The target is a MarR family winged helix-turn-helix transcriptional regulator from Streptomycetaceae: MTGEDLLRLLVRTQIHLWEAADSALRDTHDLPLARYLPMRVIEQVPDCRIQDIAEQLAITNSGASQAVDKIERSGHAQRRPNPTDRRSSVVELTASGRELLDAAAKTLDQEMRRNLKVLPETARRQMADSLEALLAPLPD

The starting minibinder is: VSIAYILSLLSPEDRPRYIRQLPIMQLGKDPEEEEISDEEKEELYAAVGQDARPFFEKYWRDLAAR

Computed backbone of the complex, before any changes:
């Protein structure tokens, strides 16, 4: 198997799992995966700012801001001024946003387990370890 | 590895599926549900690489033909 063949398989796998996750969240919660991911970052990062979302998801600040606008318009998040840096805002989940995130996380976990159960637990562990190794910086 | 190189490796069936994710994530807009302006398209090309432009131009044409 060539390096190109491996890369093609990784990308095809990403496409498949992305679509499965997105469909499950849309069907159950009317929540696109693209809004779920920023909500997860807002929940995980203390005093979360737009640039934190952009960095964590490897997207533009414009894309992160657009996602937060949509989450805010649906009542699931709000921006407020950063008292220690008036040039930035802190984004936080509302109570309904946290409830939606928790319910959506369960749906996503169920869908990912369904898609991965063709692999034994040991194979899933080995795959995770291999992927983490590939993400480590290359030695000089 | 560039987005254009990844797109070149994908089949005609998989390519539009992968392309669709990019404006969703980078612009916060799903091109199957929302209009994407010419200015937003230029922002997208700046984010993903100018060499991907021909793949996106085909995608926009195919989407409009539906």
């Amino acid at each position: 198997m060539t390096g190109e063949d491996l890369l093609r398989l990784l990308v095809r796998t990403q496409i498949h799992l992305w679509e499965a996750a997105d469909s499950a969240l849309r069907d159950t919660h009317d929540l696109p995966l693209a809004r779920y991911l920023p909500m997860r970052v807002i929940e995980q990062v203390p005093d979360c700012r737009i640039q934190d979302i952009a960095e964590q998801l490897a997207i533009t600040n414009s894309g992160a801001s657009q996602a937060v606008d949509k989450i805010e318009r649906s009542g699931h998040a709000q921006r407020r001024p950063n008292p220690t840096d008036r040039r930035s805002s802190v984004v936080e989940l509302t109570a309904s946003g946290r409830e939606l995130l928790d319910a959506a996380a369960k749906t996503l976990d169920q869908e990912m387990r369904r898609n991965l159960k063709v692999l034994p637990e040991t194979a899933r562990r080995q795959m995770a370890d291999s992927l983490e190794a590939l993400l480590a910086p290359l030695p000089d | 590895v560039s987005i254009a190189y990844i797109l070149s490796l994908l089949s005609p069936e998989d390519r539009p599926r992968y392309i669709r994710q990019l404006p969703i994530m980078q612009l916060g807009k799903d091109p199957e549900e929302e209009e994407i302006s010419d200015e937003e398209k230029e922002e997208l090309y700046a984010a993903v690489g100018q060499d991907a432009r021909p793949f996106f131009e085909k995608y926009w044409r195919d989407l409009a033909a539906r």

The site runs along the target's helical surface from Glu4 to Arg26 and takes in Ala34, the Ala58 to Thr60 loop, and helical residues from Ser62 to Lys70. All structures and binding effects here are computed, not measured. Each candidate mutates the incumbent, the best binder so far, and is compared with it.

We begin with Lys29→Gln/Asp30→Glu. The binder's Lys29 grazes target Lys70, and Asp30 forms a salt bridge with target Arg26. Is binding diminished?

Result: Yes, greatly, by prediction, and no reliable pose emerges. The longer glutamate may misplace the charge, but either mutation could be responsible.

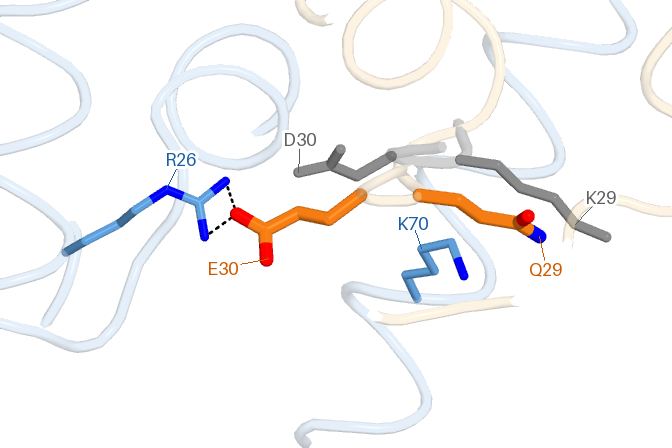
Lys29→Gln/Asp30→Glu near target Arg26 and Lys70, with old side chains gray, new ones orange and target residues blue. Here and below, any dashes link polar atoms that lie close in one sampled model; the description keeps to bonds found in a majority of the models.

Consider Leu9→Tyr/Leu10→Val. Leu9 lies against target Glu4 and Leu7, with a backbone hydrogen bond to Arg8; Leu10 covers target Val11 and Ile15. How is the favourability of binding affected?

Result: Predicted favourability falls steeply, leaving the pose uncertain. Enlarging one leucine while shortening its neighbour may spoil the hydrophobic fit.

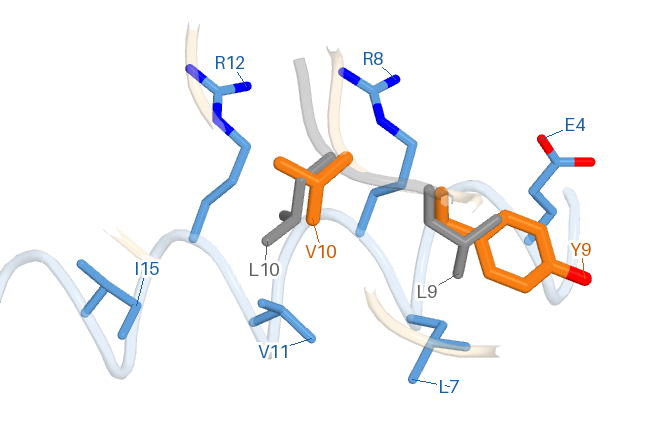
Leu9→Tyr/Leu10→Val beside target Leu7, Val11 and Ile15.

In Gln21→Trp/Gly28→Ser/Glu34→Asp, the original glutamine hydrogen-bonds to target Gln14 and rests on Trp18. The glycine's backbone and the glutamate's charge both engage target Lys70. What happens to recognition?

Result: Modelled recognition suffers badly, with no dependable pose. Added bulk, lost glycine flexibility and a shorter acid are all plausible causes.

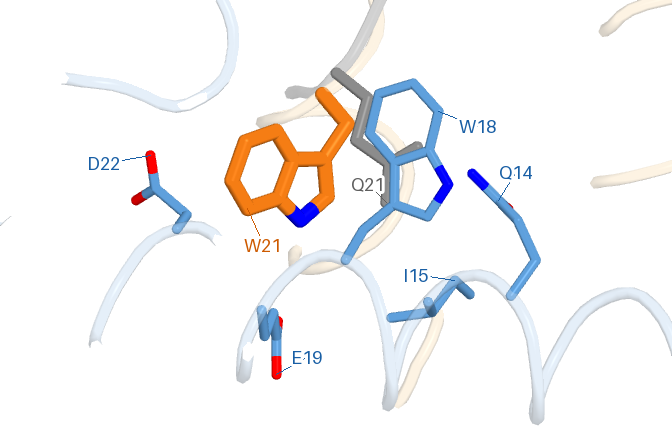
Gln21→Trp near target Gln14 and Trp18.

Take Gln21→Lys alone, at that same contact with target Gln14 and Trp18. Does binding weaken?

Result: Yes, predicted binding weakens sharply, and the binder cannot be placed confidently. The site probably prefers glutamine's compact, neutral amide, which both donates and accepts hydrogen bonds.

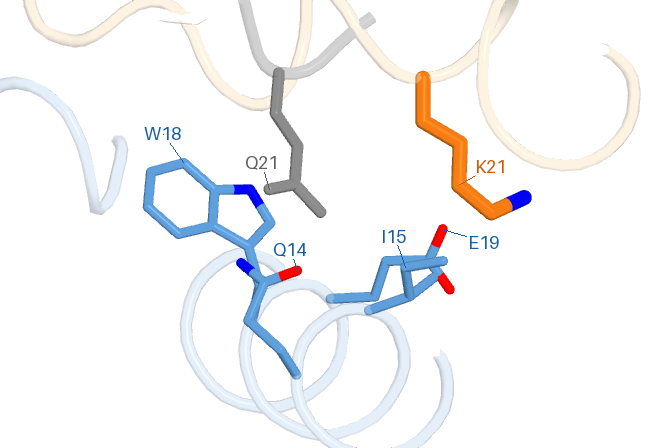
Gln21→Lys, laid onto the earlier design's pose, near target Gln14 and Trp18.

Ile3→Thr changes a first-helix residue with no steady target contact. How does the favourability of binding respond?

Result: It goes up in the prediction, and this candidate becomes the incumbent. Thr3 makes no steady contact either, so the interface does not explain the gain.

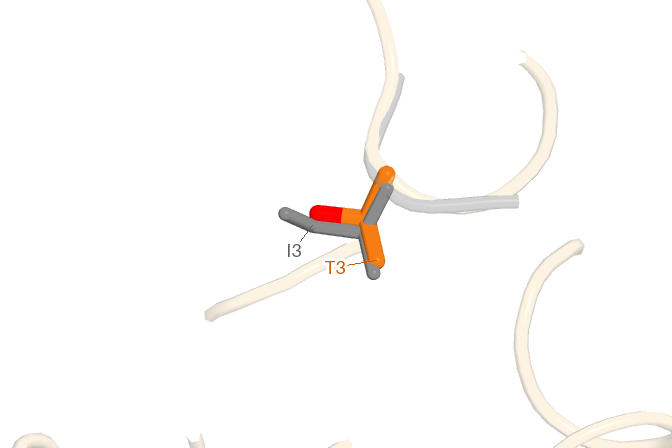
Ile3→Thr, with no target residue close enough to draw.

Tyr18→Met replaces a ring that sits against target Val11 and Ile15. Can you work out the effect on recognition?

Result: Predicted recognition suffers severely, and no trustworthy pose remains. A flexible chain may be a poor substitute for tyrosine's broad, rigid surface.

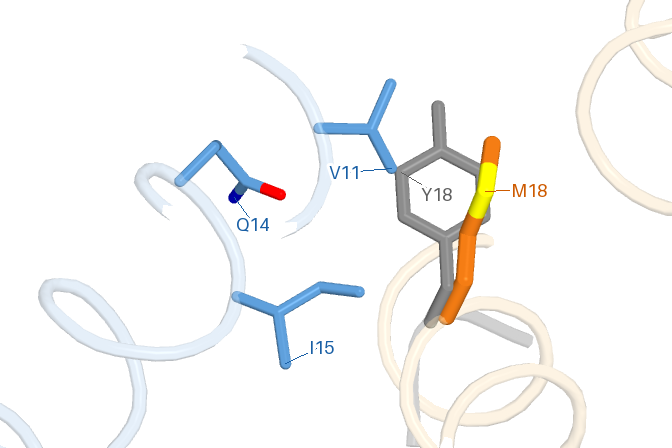
Tyr18→Met beside target Val11, Gln14 and Ile15.

Now Val1→Met/Tyr18→Phe/Gln26→His. Val1 touches target Leu7, and Tyr18 covers target Val11 and Ile15. Gln26 hydrogen-bonds to the backbone of target Ala58 and Thr60 and lies against Ile59. Is binding diminished?

Result: Yes, predicted binding is diminished. Met1 and Phe18 preserve their packing, and His26 still engages the target loop but loses the bond to Ala58. The binder's Tyr5 also releases target Glu4. These losses may matter, though no mutation is isolated.

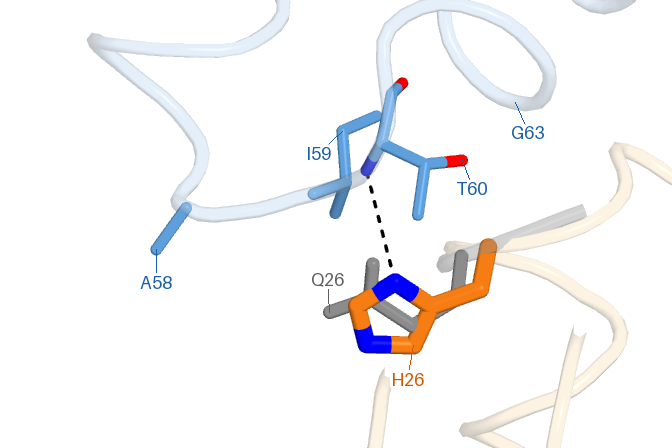
Gln26→His beside target Ala58, Ile59, Thr60 and Gly63.

Val1→Met/Glu43→Ala alters the contact with target Leu7 and a glutamate that hydrogen-bonds to target Ser62. Which way does favourability move?

Result: Computed favourability drops a long way. Met1 still reaches Leu7, but Ala43 cannot make the hydrogen bond. As in the previous Met1 candidate, the binder's Tyr5 stops packing against target Glu4, so both mutations may contribute.

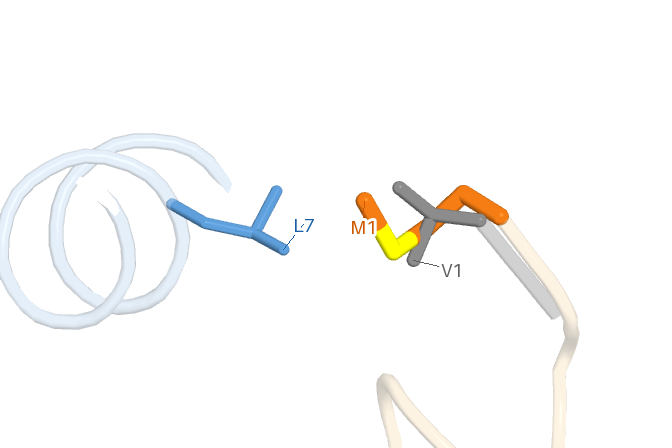
Val1→Met next to target Leu7.

With Lys29→Leu/Asp51→Glu, the outgoing lysine skims target Gln66 and Lys70, while the aspartate has no steady partner on the target. How does recognition fare?

Result: Predicted recognition improves, giving a new incumbent. Leu29 lightly touches Gln66, and Glu51 makes no steady contact. Removing a positive charge near Lys70 may help, although this pair cannot establish that.

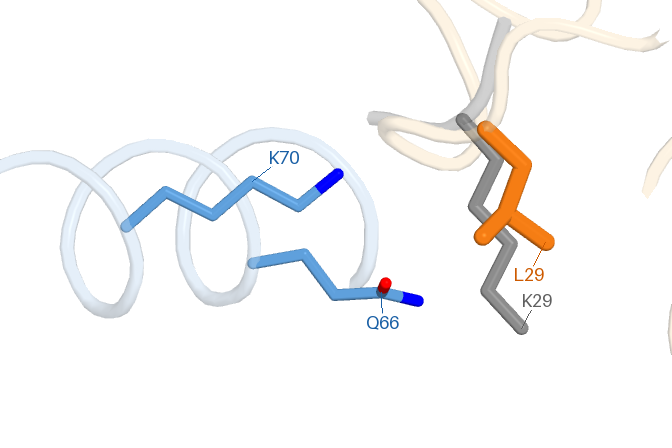
Lys29→Leu near target Gln66 and Lys70.

Look at Tyr5→Val/Leu9→Met/Arg17→Ala. Tyr5 and Leu9 lie against target Glu4 and Leu7, with the tyrosine hydrogen-bonded to Glu4. Arg17 rests on target Ile15 and pairs with Glu19. Is binding reduced?

Result: Yes, heavily in the model, which finds no convincing pose. Valine and alanine cannot supply those polar interactions and offer less surface, which probably contributes.

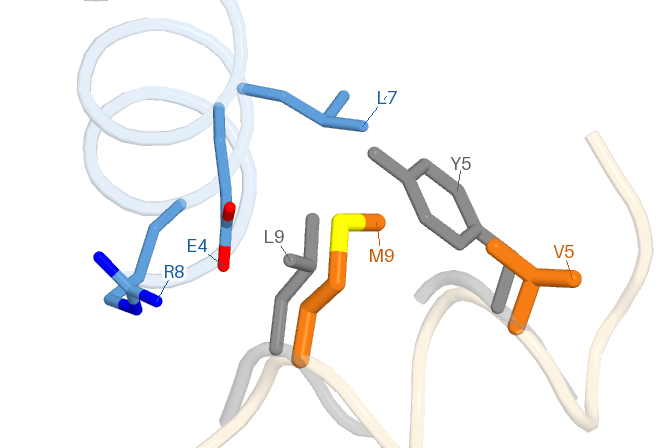
Tyr5→Val and Leu9→Met beside target Glu4, Leu7 and Arg8.

Tyr5→Phe/Gln21→Arg/Gln26→Glu changes the hydrogen-bond partners of target Glu4, Gln14 and the Ala58 to Thr60 loop, respectively. How is favourability affected?

Result: It is predicted to plunge, and the pose is unreliable. Phenylalanine lacks the hydroxyl, glutamate cannot donate to backbone carbonyls, and arginine echoes the lysine tried at position 21. Any could be decisive.

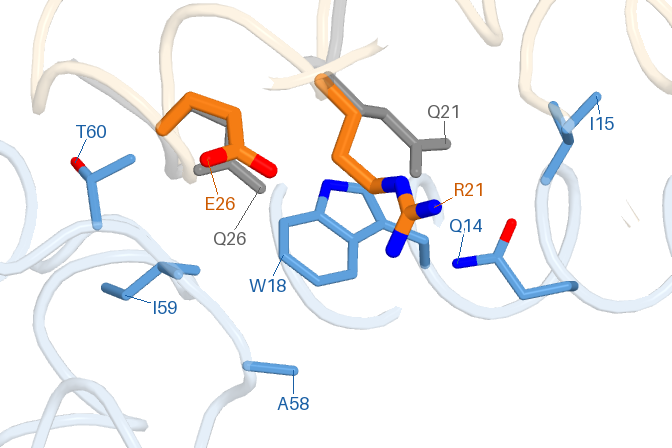
Gln21→Arg and Gln26→Glu near target Gln14, Trp18, Ala58 and Thr60.

In Asp14→Glu/Arg17→Leu/Tyr18→Phe, the original aspartate pairs with target Arg12, the arginine with target Glu19, and the tyrosine covers target Val11 and Ile15. What would you expect for recognition?

Result: Modelled recognition suffers greatly, despite new salt bridges from Glu14 to target Arg8 and from the binder's Arg20 to target Glu19 and Asp22. Leu17 packs but cannot pair charges, Phe18 misses Val11, and the binder's Met25 leaves target Ala34 and Ile59. The added bridges apparently cannot offset these losses.

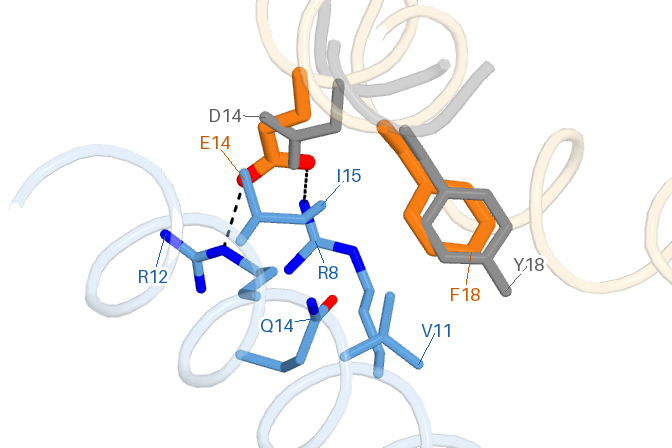
Asp14→Glu and Tyr18→Phe near target Arg8, Val11, Arg12 and Ile15.

Leu29→Lys restores the starting residue where leucine brushes target Gln66, while Glu51 stays. Is binding diminished?

Result: Yes, the prediction is weaker binding. Lys29 grazes target Lys70, and the binder's Leu27 loses a backbone hydrogen bond to Gln66. This isolates a benefit of leucine over lysine, plausibly from avoiding charge repulsion.

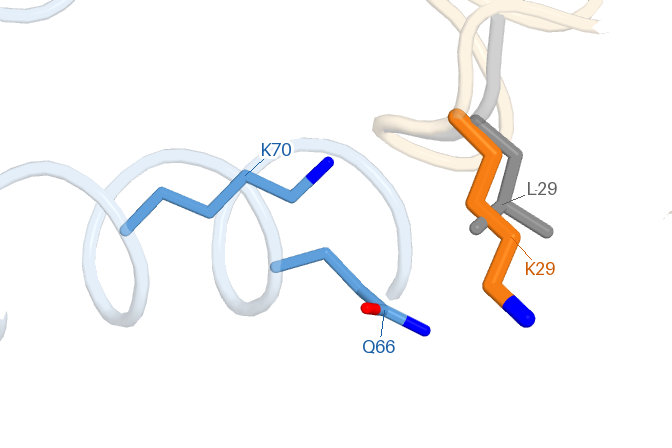
Leu29→Lys near target Gln66 and Lys70.

Ser11→Asp/Pro23→Thr/Glu32→Asp changes residues that have no steady target contact. What becomes of favourability?

Result: Computed favourability rises, and this candidate takes over as incumbent. Asp11 just reaches target Arg12, perhaps adding charge attraction, and the binder's Leu9 gains packing against target Arg8. Yet other contacts lapse, including those with target Val11 from Tyr18 and target Ile59 from Met25, so the cause remains unclear.

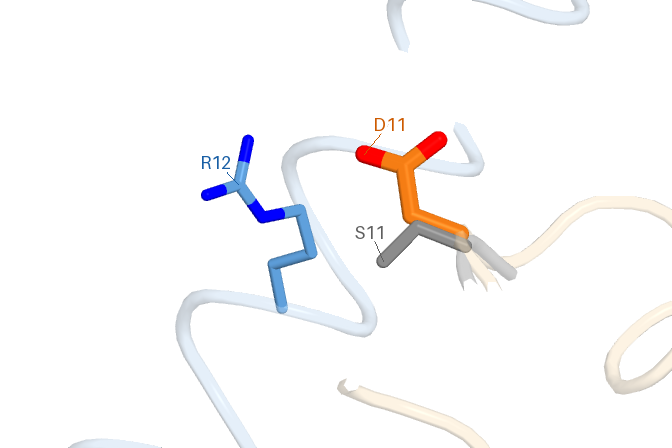
Ser11→Asp near target Arg12.

Turn to Ile6→Lys/Asp14→Ser/Glu43→Pro. The original residues respectively touch target Val11, pair with Arg12 and hydrogen-bond to Ser62. How well is the target recognised?

Result: Far less well, by prediction. Lys6 still meets Val11, but Ser14 loses the salt bridge and Pro43 the hydrogen bond. Proline may also disturb the binder's third helix.

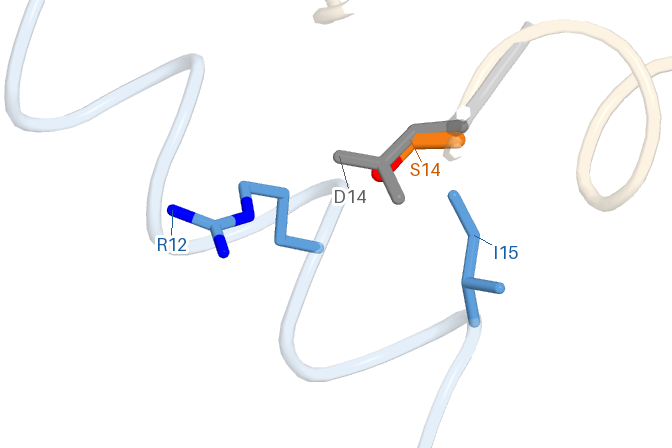
Asp14→Ser near target Arg12 and Ile15.

For Arg17→Gly/Leu27→Ile/Glu43→Asn, recall that Arg17 engages target Ile15 and Glu19, and Glu43 bonds to target Ser62. Leu27 skims target Ser62, Gly63 and Gln66. Does binding decline?

Result: Yes, predicted binding declines steeply. All the replacements make only glancing contact. Losing arginine's packing and charge is a likely contributor, as is asparagine's shorter reach.

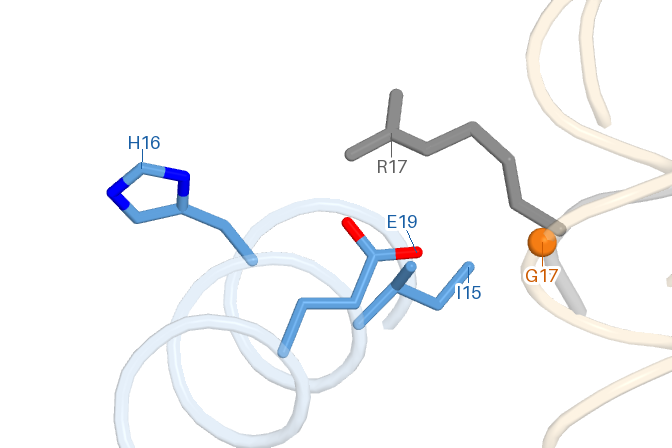
Arg17→Gly near target Ile15, His16 and Glu19.

Leu9→Phe/Glu40→Leu replaces a leucine nestled against target Glu4, Leu7 and Arg8, and a glutamate that grazes target Gln66. How is favourability affected?

Result: It goes down in the model. Phe9 retains the leucine's contacts, and Leu40 brushes target Ser62 and Gln66, so the contacts offer no clear explanation.

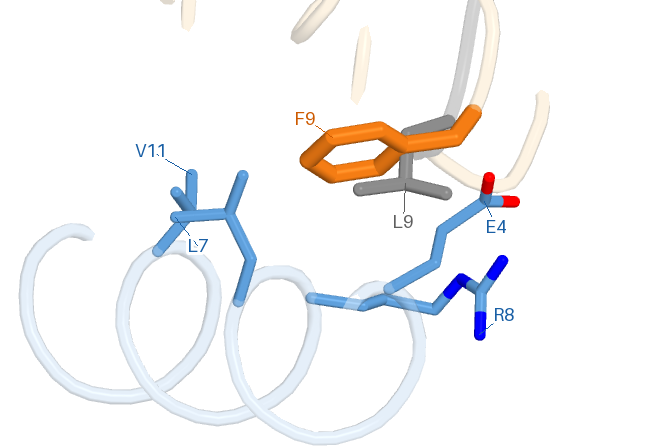
Leu9→Phe beside target Glu4, Leu7, Arg8 and Val11.

Gln26→Leu/Glu43→Gln changes the side chains that hydrogen-bond to the target's Ala58 to Thr60 loop and to its Ser62. What is the effect on recognition?

Result: Predicted recognition suffers. Leu26 keeps only the bond from its own backbone to Thr60, and Gln43 merely skims Ser62. The missing side-chain hydrogen bonds are a reasonable explanation, though their shares cannot be separated.

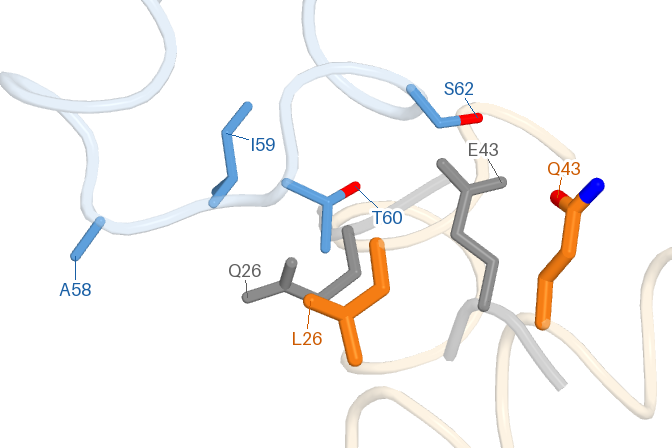
Gln26→Leu/Glu43→Gln near target Ala58, Ile59, Thr60 and Ser62.

The best design overall carries Ile3→Thr/Ser11→Asp/Pro23→Thr/Lys29→Leu/Glu32→Asp/Asp51→Glu. It is predicted to bind far better than the start, with a confidently modelled interface: VSTAYILSLLDPEDRPRYIRQLTIMQLGLDPDEEEISDEEKEELYAAVGQEARPFFEKYWRDLAAR

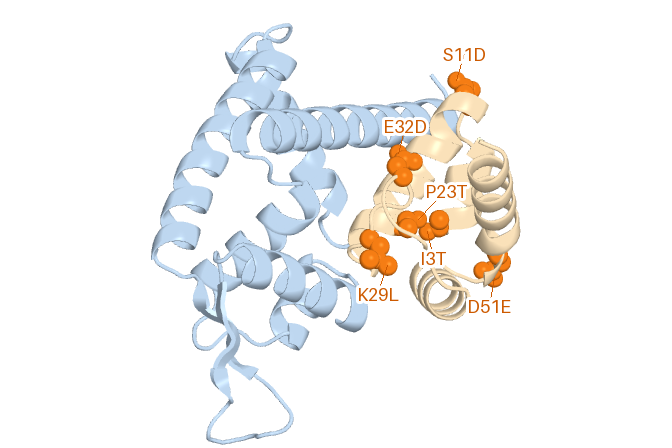
The final complex, with the target pale blue, the binder pale orange and side chains that differ from the start as orange spheres.

So what does this target want? The predictions favour keeping the central contacts and adjusting their surroundings. The binder's Ile6, Leu9, Leu10 and Tyr18 supply nonpolar surface for target Leu7, Val11 and Ile15, while its Ile24 and Met25 cover target Trp18. Hydrogen-bonding side chains belong at binder Tyr5, Gln21, Gln26 and Glu43, facing target Glu4, Gln14, the Ala58 to Thr60 backbone and Ser62.

The favoured charges are complementary: binder Asp14 meets target Arg12, binder Arg17 meets target Glu19, binder Asp30 and Glu33 meet target Arg26, and binder Glu34 meets target Lys70.

Single mutations argue most directly against lysine at binder positions 21 and 29 and methionine at 18, and for threonine over isoleucine at 3. Combined mutations suggest, less firmly, avoiding changes that resize the leucines at 9 and 10 or strip away the polar partners, even when new contacts appear elsewhere.